The target is an RNA-binding protein.

Target sequence: MLWYIVDGWNIINKVLPLKTSLSPPQELISYIRRNRLTGSRNNKVTVVFDGKEWKDIYEREFEIIFTGEISADEVIKRKVEKYKYKKQIVVISDDRQIIEFIKREGATSQKIEEFVRKKKKNKKRNIFEKEIDEALQNQITEELKKIWLNE

Starting binder sequence: PSPEERAEARNLYYQLLDLVDADYNQFGREIMAKYGADSPEAKRRLARLKRRFEATEAEIIAGIDANQ

All structures and effects described here were computed, and none was measured in an experiment.

The first design combined D21L/F53Y, and the predicted effect was positive. On the binder's first helix, Asp21 had hydrogen-bonded to target Ser30, whereas Leu21 rested against target Gln26. On the second helix, Tyr53 lay against target Trp148 just as Phe53 had. Removing a negative charge near target Glu27 may have helped, but neither swap was tested alone. This design became the current lead.

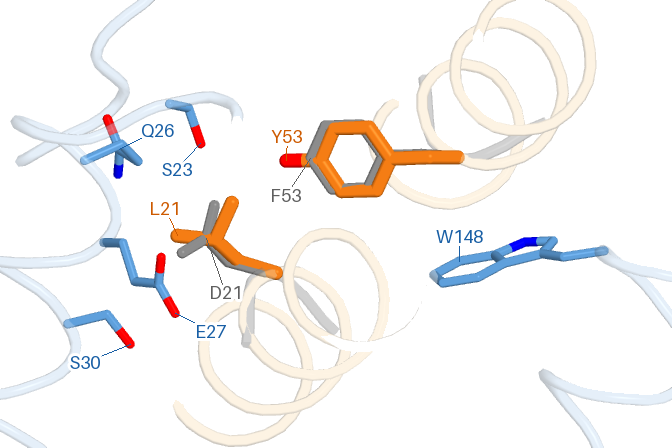
D21L/F53Y with target Ser23, Gln26, Glu27, Ser30 and Trp148, showing old side chains in gray, new ones in orange and target residues in blue. Here and below, any dashes link polar atoms that lie close in one sampled model; some don't hold up in repeat predictions, and the text doesn't count them.

With Y24V, the modelled interaction got weaker. Tyr24, on the binder's first helix, had spanned target Leu22 and Trp148, while valine reached only the tryptophan. Binder Leu46 also lost its contact with Leu22. A large side chain seemed necessary to join these two hydrophobic parts of the target, and Tyr24 was kept.

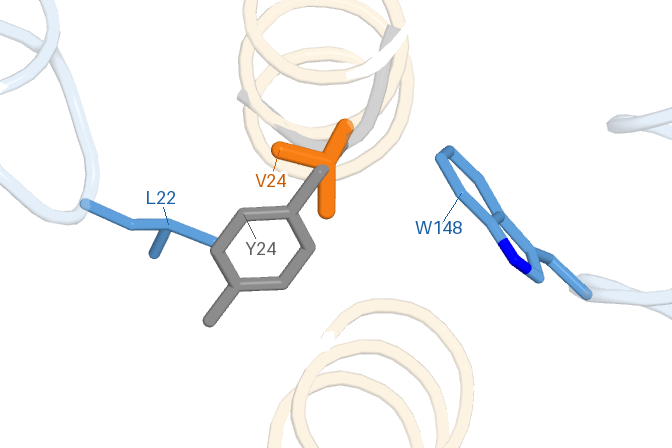
Y24V beside target Leu22 and Trp148.

L19S/T56I had a strongly negative predicted effect. In the current lead, binder Leu19 sat against target Gln137 and Ile140, and binder Thr56 both touched and hydrogen-bonded to target Trp148. The variant could not be placed reliably on the target, so its contacts were unknown. Serine offered little nonpolar surface and isoleucine had no hydroxyl, so either swap could have been responsible. Both were dropped.

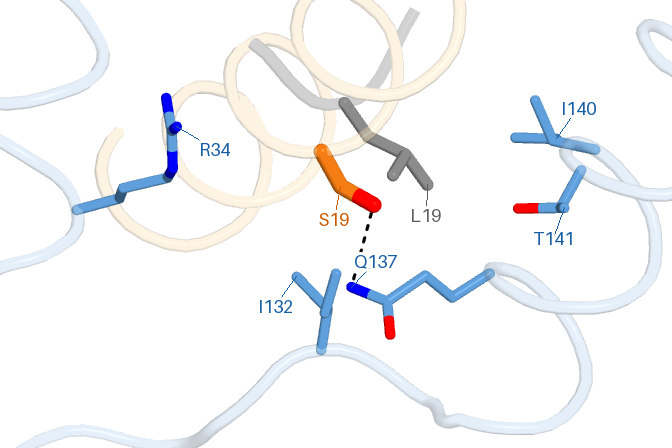
L19S with target Arg34, Ile132, Gln137, Ile140 and Thr141.

The next design, D18Y/R45H, weakened the modelled interaction. On the binder's first helix, Asp18 had formed a hydrogen bond with target Ser30 and a salt bridge with target Arg33. Tyr18 still lay against both and found a hydrogen bond to target Glu59, but it could not pair charges. On the second helix, His45 only grazed target Glu151, the former salt-bridge partner of Arg45. Two charge pairs went at once, so this design could not show which mattered. The current lead stayed.

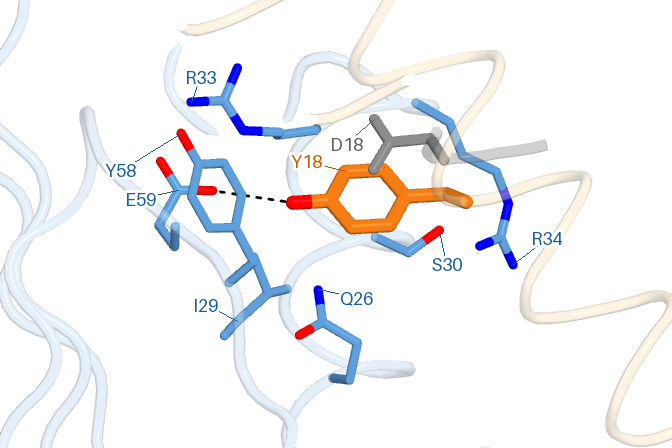
D18Y among target Ser30, Arg33, Arg34, Tyr58 and Glu59.

For R29V, the predicted effect was negative. Binder Arg29, on the first helix, had made a salt bridge with target Glu27, donated a hydrogen bond to the backbone of target Pro17 and leaned on target Thr20. Valine made no lasting contact with the target. The site probably depended on both the reach and the charged tip of arginine, which was retained.

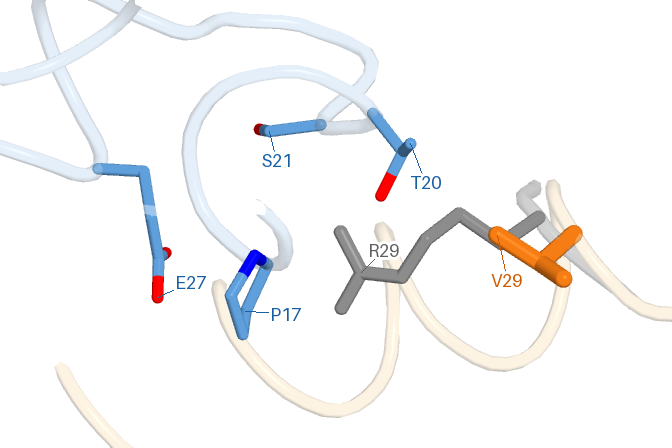
R29V with target Pro17, Thr20, Ser21 and Glu27.

E8L/F27I made the modelled interaction weaker. Binder Phe27 had covered a stretch of target helix comprising Thr141, Leu144, Lys145, Trp148 and Leu149, and Ile27 held only the last two. Near the start of the binder's first helix, Glu8 had merely brushed target Lys130, while Leu8 settled against target Phe128. Losing the broad aromatic face seemed the likelier cause, although the swaps were not separated. Neither was carried forward.

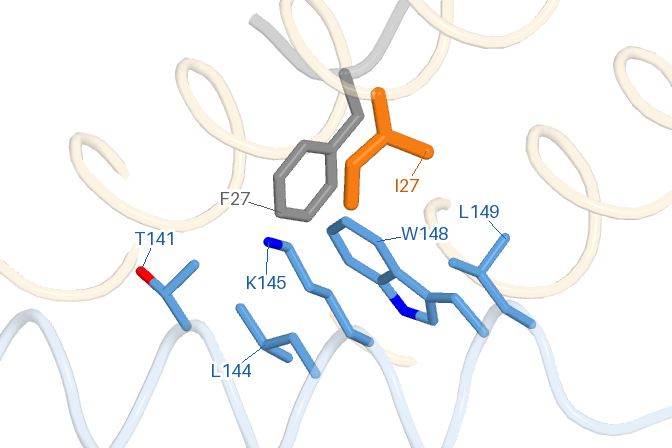
F27I with target Thr141, Leu144, Lys145, Trp148 and Leu149.

The single swap L19T had a negative predicted effect. Binder Thr19 still touched target Ile140 but lost leucine's contact with target Gln137. Threonine is shorter, more polar and less suited to a helix, so it probably filled this site less well. That reading also fit the earlier design containing serine. Leu19 remained.

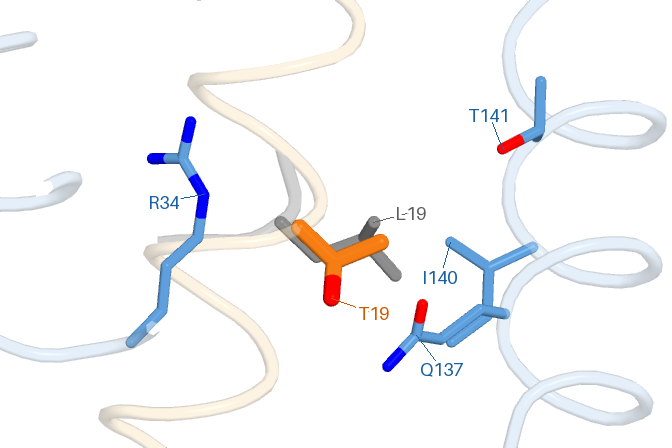
L19T with target Arg34, Gln137, Ile140 and Thr141.

The modelled interaction also got weaker with L19K/A22T. Binder Lys19 preserved the contacts with target Gln137 and Ile140 and added a hydrogen bond to target Thr141. Binder Thr22, like alanine before it, hardly reached target Arg34. These contacts did not explain the loss. Placing a charge beside the nonpolar Ile140 may have been costly, or threonine may have strained the binder's helix. Both swaps were set aside.

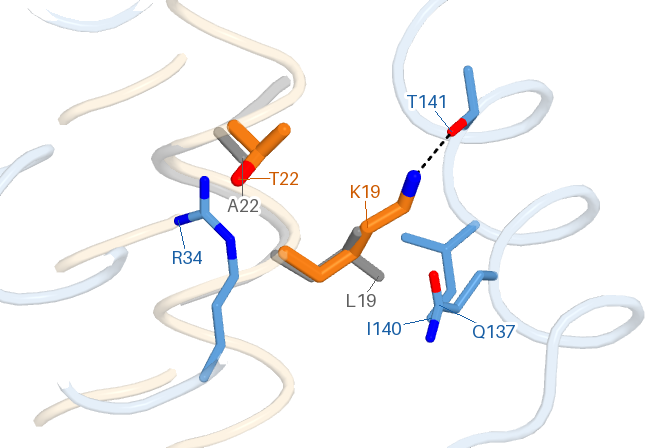
L19K/A22T with target Arg34, Gln137, Ile140 and Thr141.

E8Y left the modelled interaction essentially unchanged. The ring of binder Tyr8 lay along target Lys130, which glutamate had only skimmed. Extra contact with a flexible lysine in a loop apparently added little, and the current lead kept Glu8.

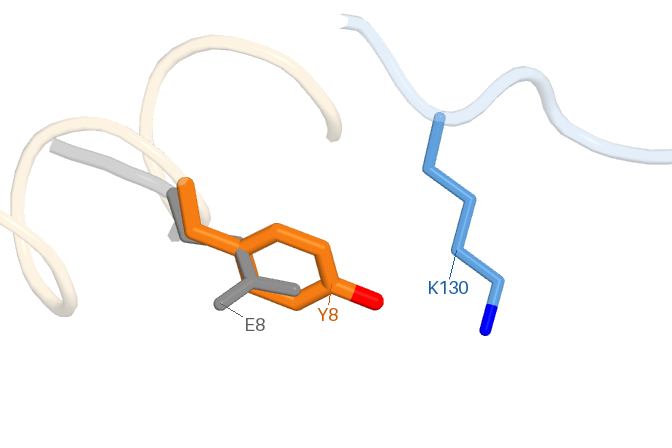
E8Y beside target Lys130.

The predicted effect of D18E/R45I was negative. Binder Glu18 kept the charge of aspartate and its contact with target Arg34, yet lost the bonds to target Ser30 and Arg33. Binder Ile45 gave up the salt bridge to target Glu151 and found no other partner. One extra methylene at position 18 may have pushed the carboxylate out of register, though Ile45 could have shared the cost. The design was not adopted.

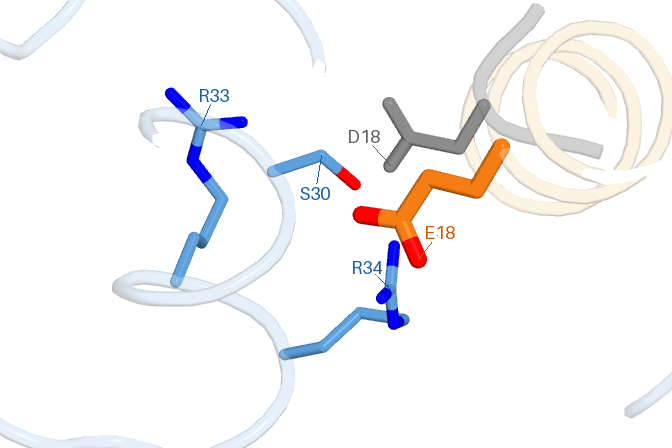
D18E with target Ser30, Arg33 and Arg34.

With N25G/R52N, the modelled interaction became much weaker. Binder Asn25 had gripped a target loop through hydrogen bonds to Ser21, Ser23 and the backbone of Leu22 and Ser23. Glycine made none of these and may also have loosened the first helix. On the second helix, Asn52 still touched target Trp148 and bonded to its backbone, but it lacked arginine's bond to the backbone of target Asn150. More contacts vanished at position 25, although the damage could not be assigned to one swap. Both were rejected.

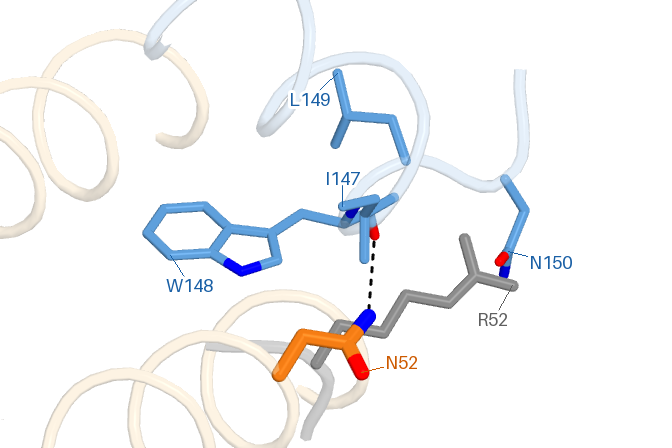
R52N with target Ile147, Trp148, Leu149 and Asn150.

E8S/A22P gave a negative predicted effect. Neither binder position engaged the target much, before or after: Ser8 grazed target Lys130, and Pro22 grazed target Glu27 and Arg34. Elsewhere, binder Leu16 moved from target Ile140 to Ile132. Proline cannot donate a backbone hydrogen bond, so it plausibly distorted the middle of the first helix, though a contribution from Ser8 was not excluded. The current lead was unchanged.

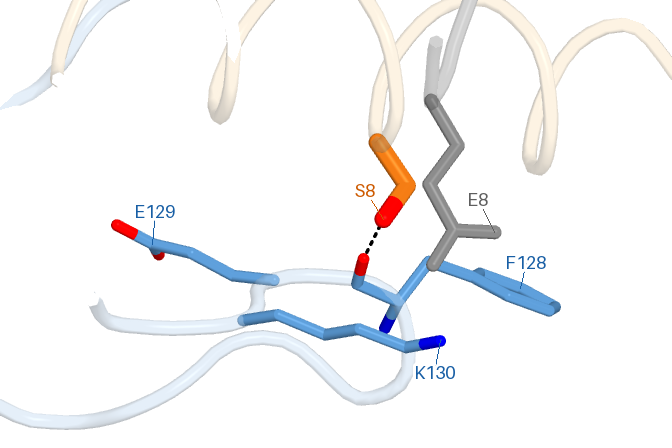
E8S with target Phe128, Glu129 and Lys130.

With Q26E/D65E, the modelled interaction got stronger. Binder position 26, on the first helix, had no persistent target contact in either form. Near the end of the second helix, Asp65 had brushed target Tyr58, and Glu65 had no stable partner in this model. The contacts therefore did not account for the gain. Both swaps were carried forward in what became the current lead.

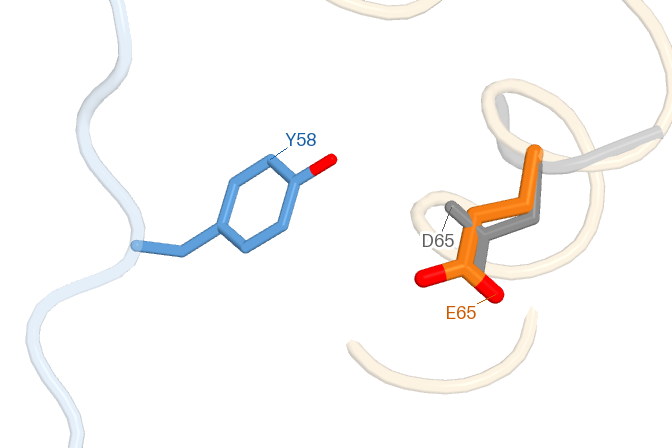
D65E near target Tyr58.

For L21Y/R52L, the predicted effect was strongly negative. Binder Tyr21 touched more of the target than leucine had, lying across Ser23, Gln26 and Glu27 and hydrogen-bonding to Ser23. Binder Leu52 stayed against target Trp148 but lost the hydrogen bonds to Trp148 and Asn150, and binder Tyr24 also came away from Trp148. Both designs that replaced Arg52 fared very poorly, which suggested that its bonds mattered, but each included a second swap. This pair was discarded.

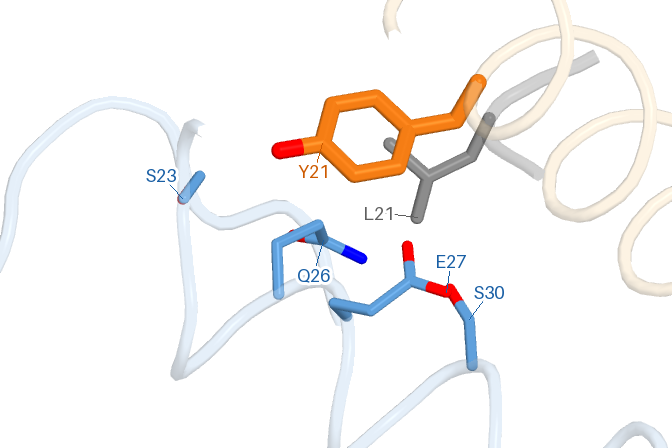
L21Y with target Ser23, Gln26, Glu27 and Ser30.

The single swap L21N had a positive predicted effect. Binder Asn21 exchanged leucine's contact with target Gln26 for a hydrogen bond to target Ser23. Binder Tyr14 also shifted, meeting target Arg33 and bonding to the backbone of target Arg60. A compact, neutral amide probably suited this polar patch, offering a hydrogen bond without the charge of aspartate or the bulk of tyrosine. The design became the current lead.

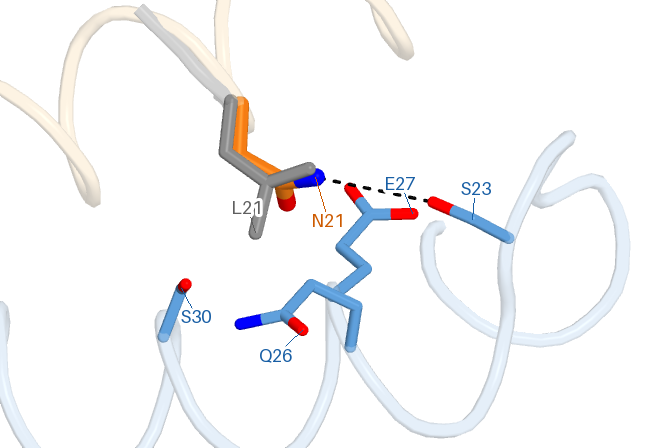
L21N with target Ser23, Gln26, Glu27 and Ser30.

D23T/R45H was about neutral in its predicted effect. On the binder's first helix, Asp23 had hydrogen-bonded to target Thr141 and touched target Leu144. Thr23 let go of Thr141 and lay against Leu144 and target Trp148 instead. Binder His45 again lacked the salt bridge to target Glu151. Unless the swaps offset each other, that bridge was dispensable, which pointed to position 18 as the source of the earlier losses with D18Y/R45H and D18E/R45I. Neither swap was kept.

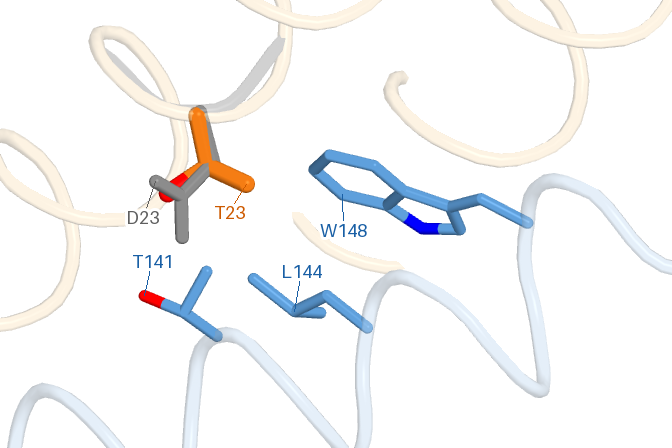
D23T with target Thr141, Leu144 and Trp148.

E65K weakened the modelled interaction. In the model of the current lead, binder Glu65 by then touched and hydrogen-bonded to target Tyr58 and formed a salt bridge with target Arg60. Lys65 still lay against Tyr58 but made neither polar link. An acid probably suited the neighbourhood of Arg60 better than a second positive charge, and Glu65 stayed.

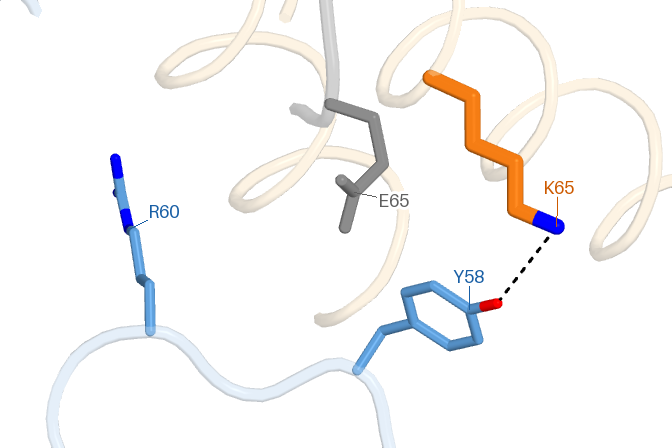
E65K with target Tyr58 and Arg60.

The predicted effect of L16V/D18E was strongly negative. On the binder's first helix, Leu16 had pressed against target Ile140, while the shorter Val16 scarcely reached it or target Ile132. Binder Glu18 kept the salt bridge to target Arg33 this time, but lost the hydrogen bond to target Ser30 and the close fit against Ser30, Arg33 and Arg34. Loosening a hydrophobic site and a polar site together may explain the size of the drop. Neither swap was adopted.

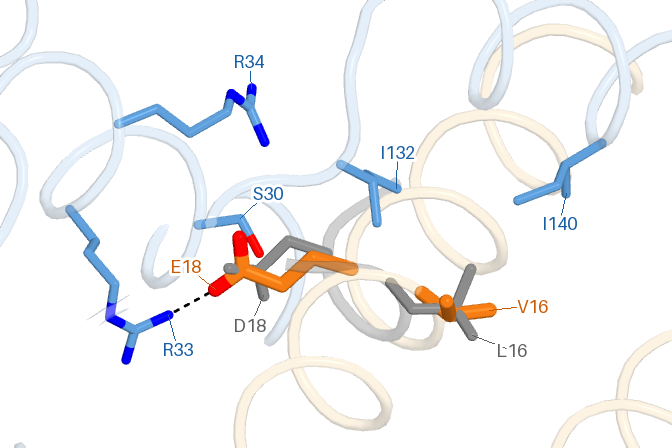
L16V/D18E with target Ser30, Arg33, Arg34, Ile132 and Ile140.

The best design overall carried D21N/Q26E/F53Y/D65E relative to the start. Its modelled interaction was much stronger than that of the starting binder, and its interface was predicted with confidence.

Final binder sequence: PSPEERAEARNLYYQLLDLVNADYNEFGREIMAKYGADSPEAKRRLARLKRRYEATEAEIIAGIEANQ

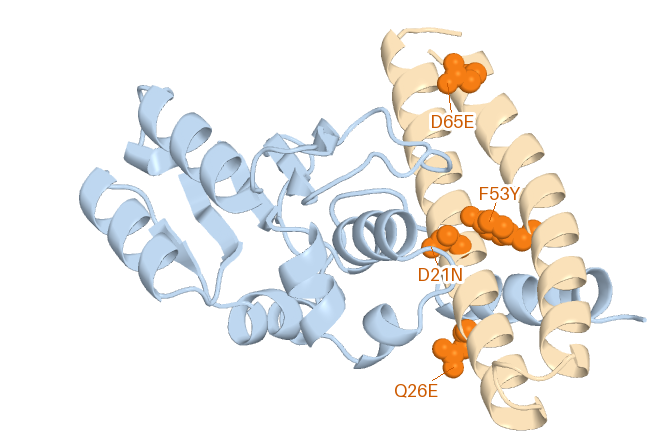
The whole final complex, with the target in pale blue, the binder in pale orange and the side chains that differ from the start as orange spheres.

The predictions favored a binder that covered the target helix from Gln137 to Leu149 with large nonpolar side chains. That meant leucines at binder positions 16 and 19 against target Ile140, and aromatic rings at positions 24 and 27 around target Trp148. Binder Arg52 and Thr56 added hydrogen bonds at the same tryptophan. Single swaps supported Leu19 and Tyr24, while the evidence for the others came from pairs.

On the polar part of the target, the predictions favored side chains matched in both length and charge. These were binder Asp18 for target Ser30 and Arg33, binder Asn21 and Asn25 for the target loop from Ser21 to Ser23, binder Arg29 for target Glu27, and binder Glu65 for target Tyr58 and Arg60. Of these, positions 21, 29 and 65 were tested alone. Binder positions 8, 23 and 45 appeared to have some latitude, although no swap there brought a gain.

The predictions disfavored shrinking the hydrophobic anchors, making position 19 polar, enlarging Asp18, removing the charge at position 29 or reversing it at 65. Designs that replaced Arg52 or put glycine or proline in the middle of the first helix also had weaker modelled interactions.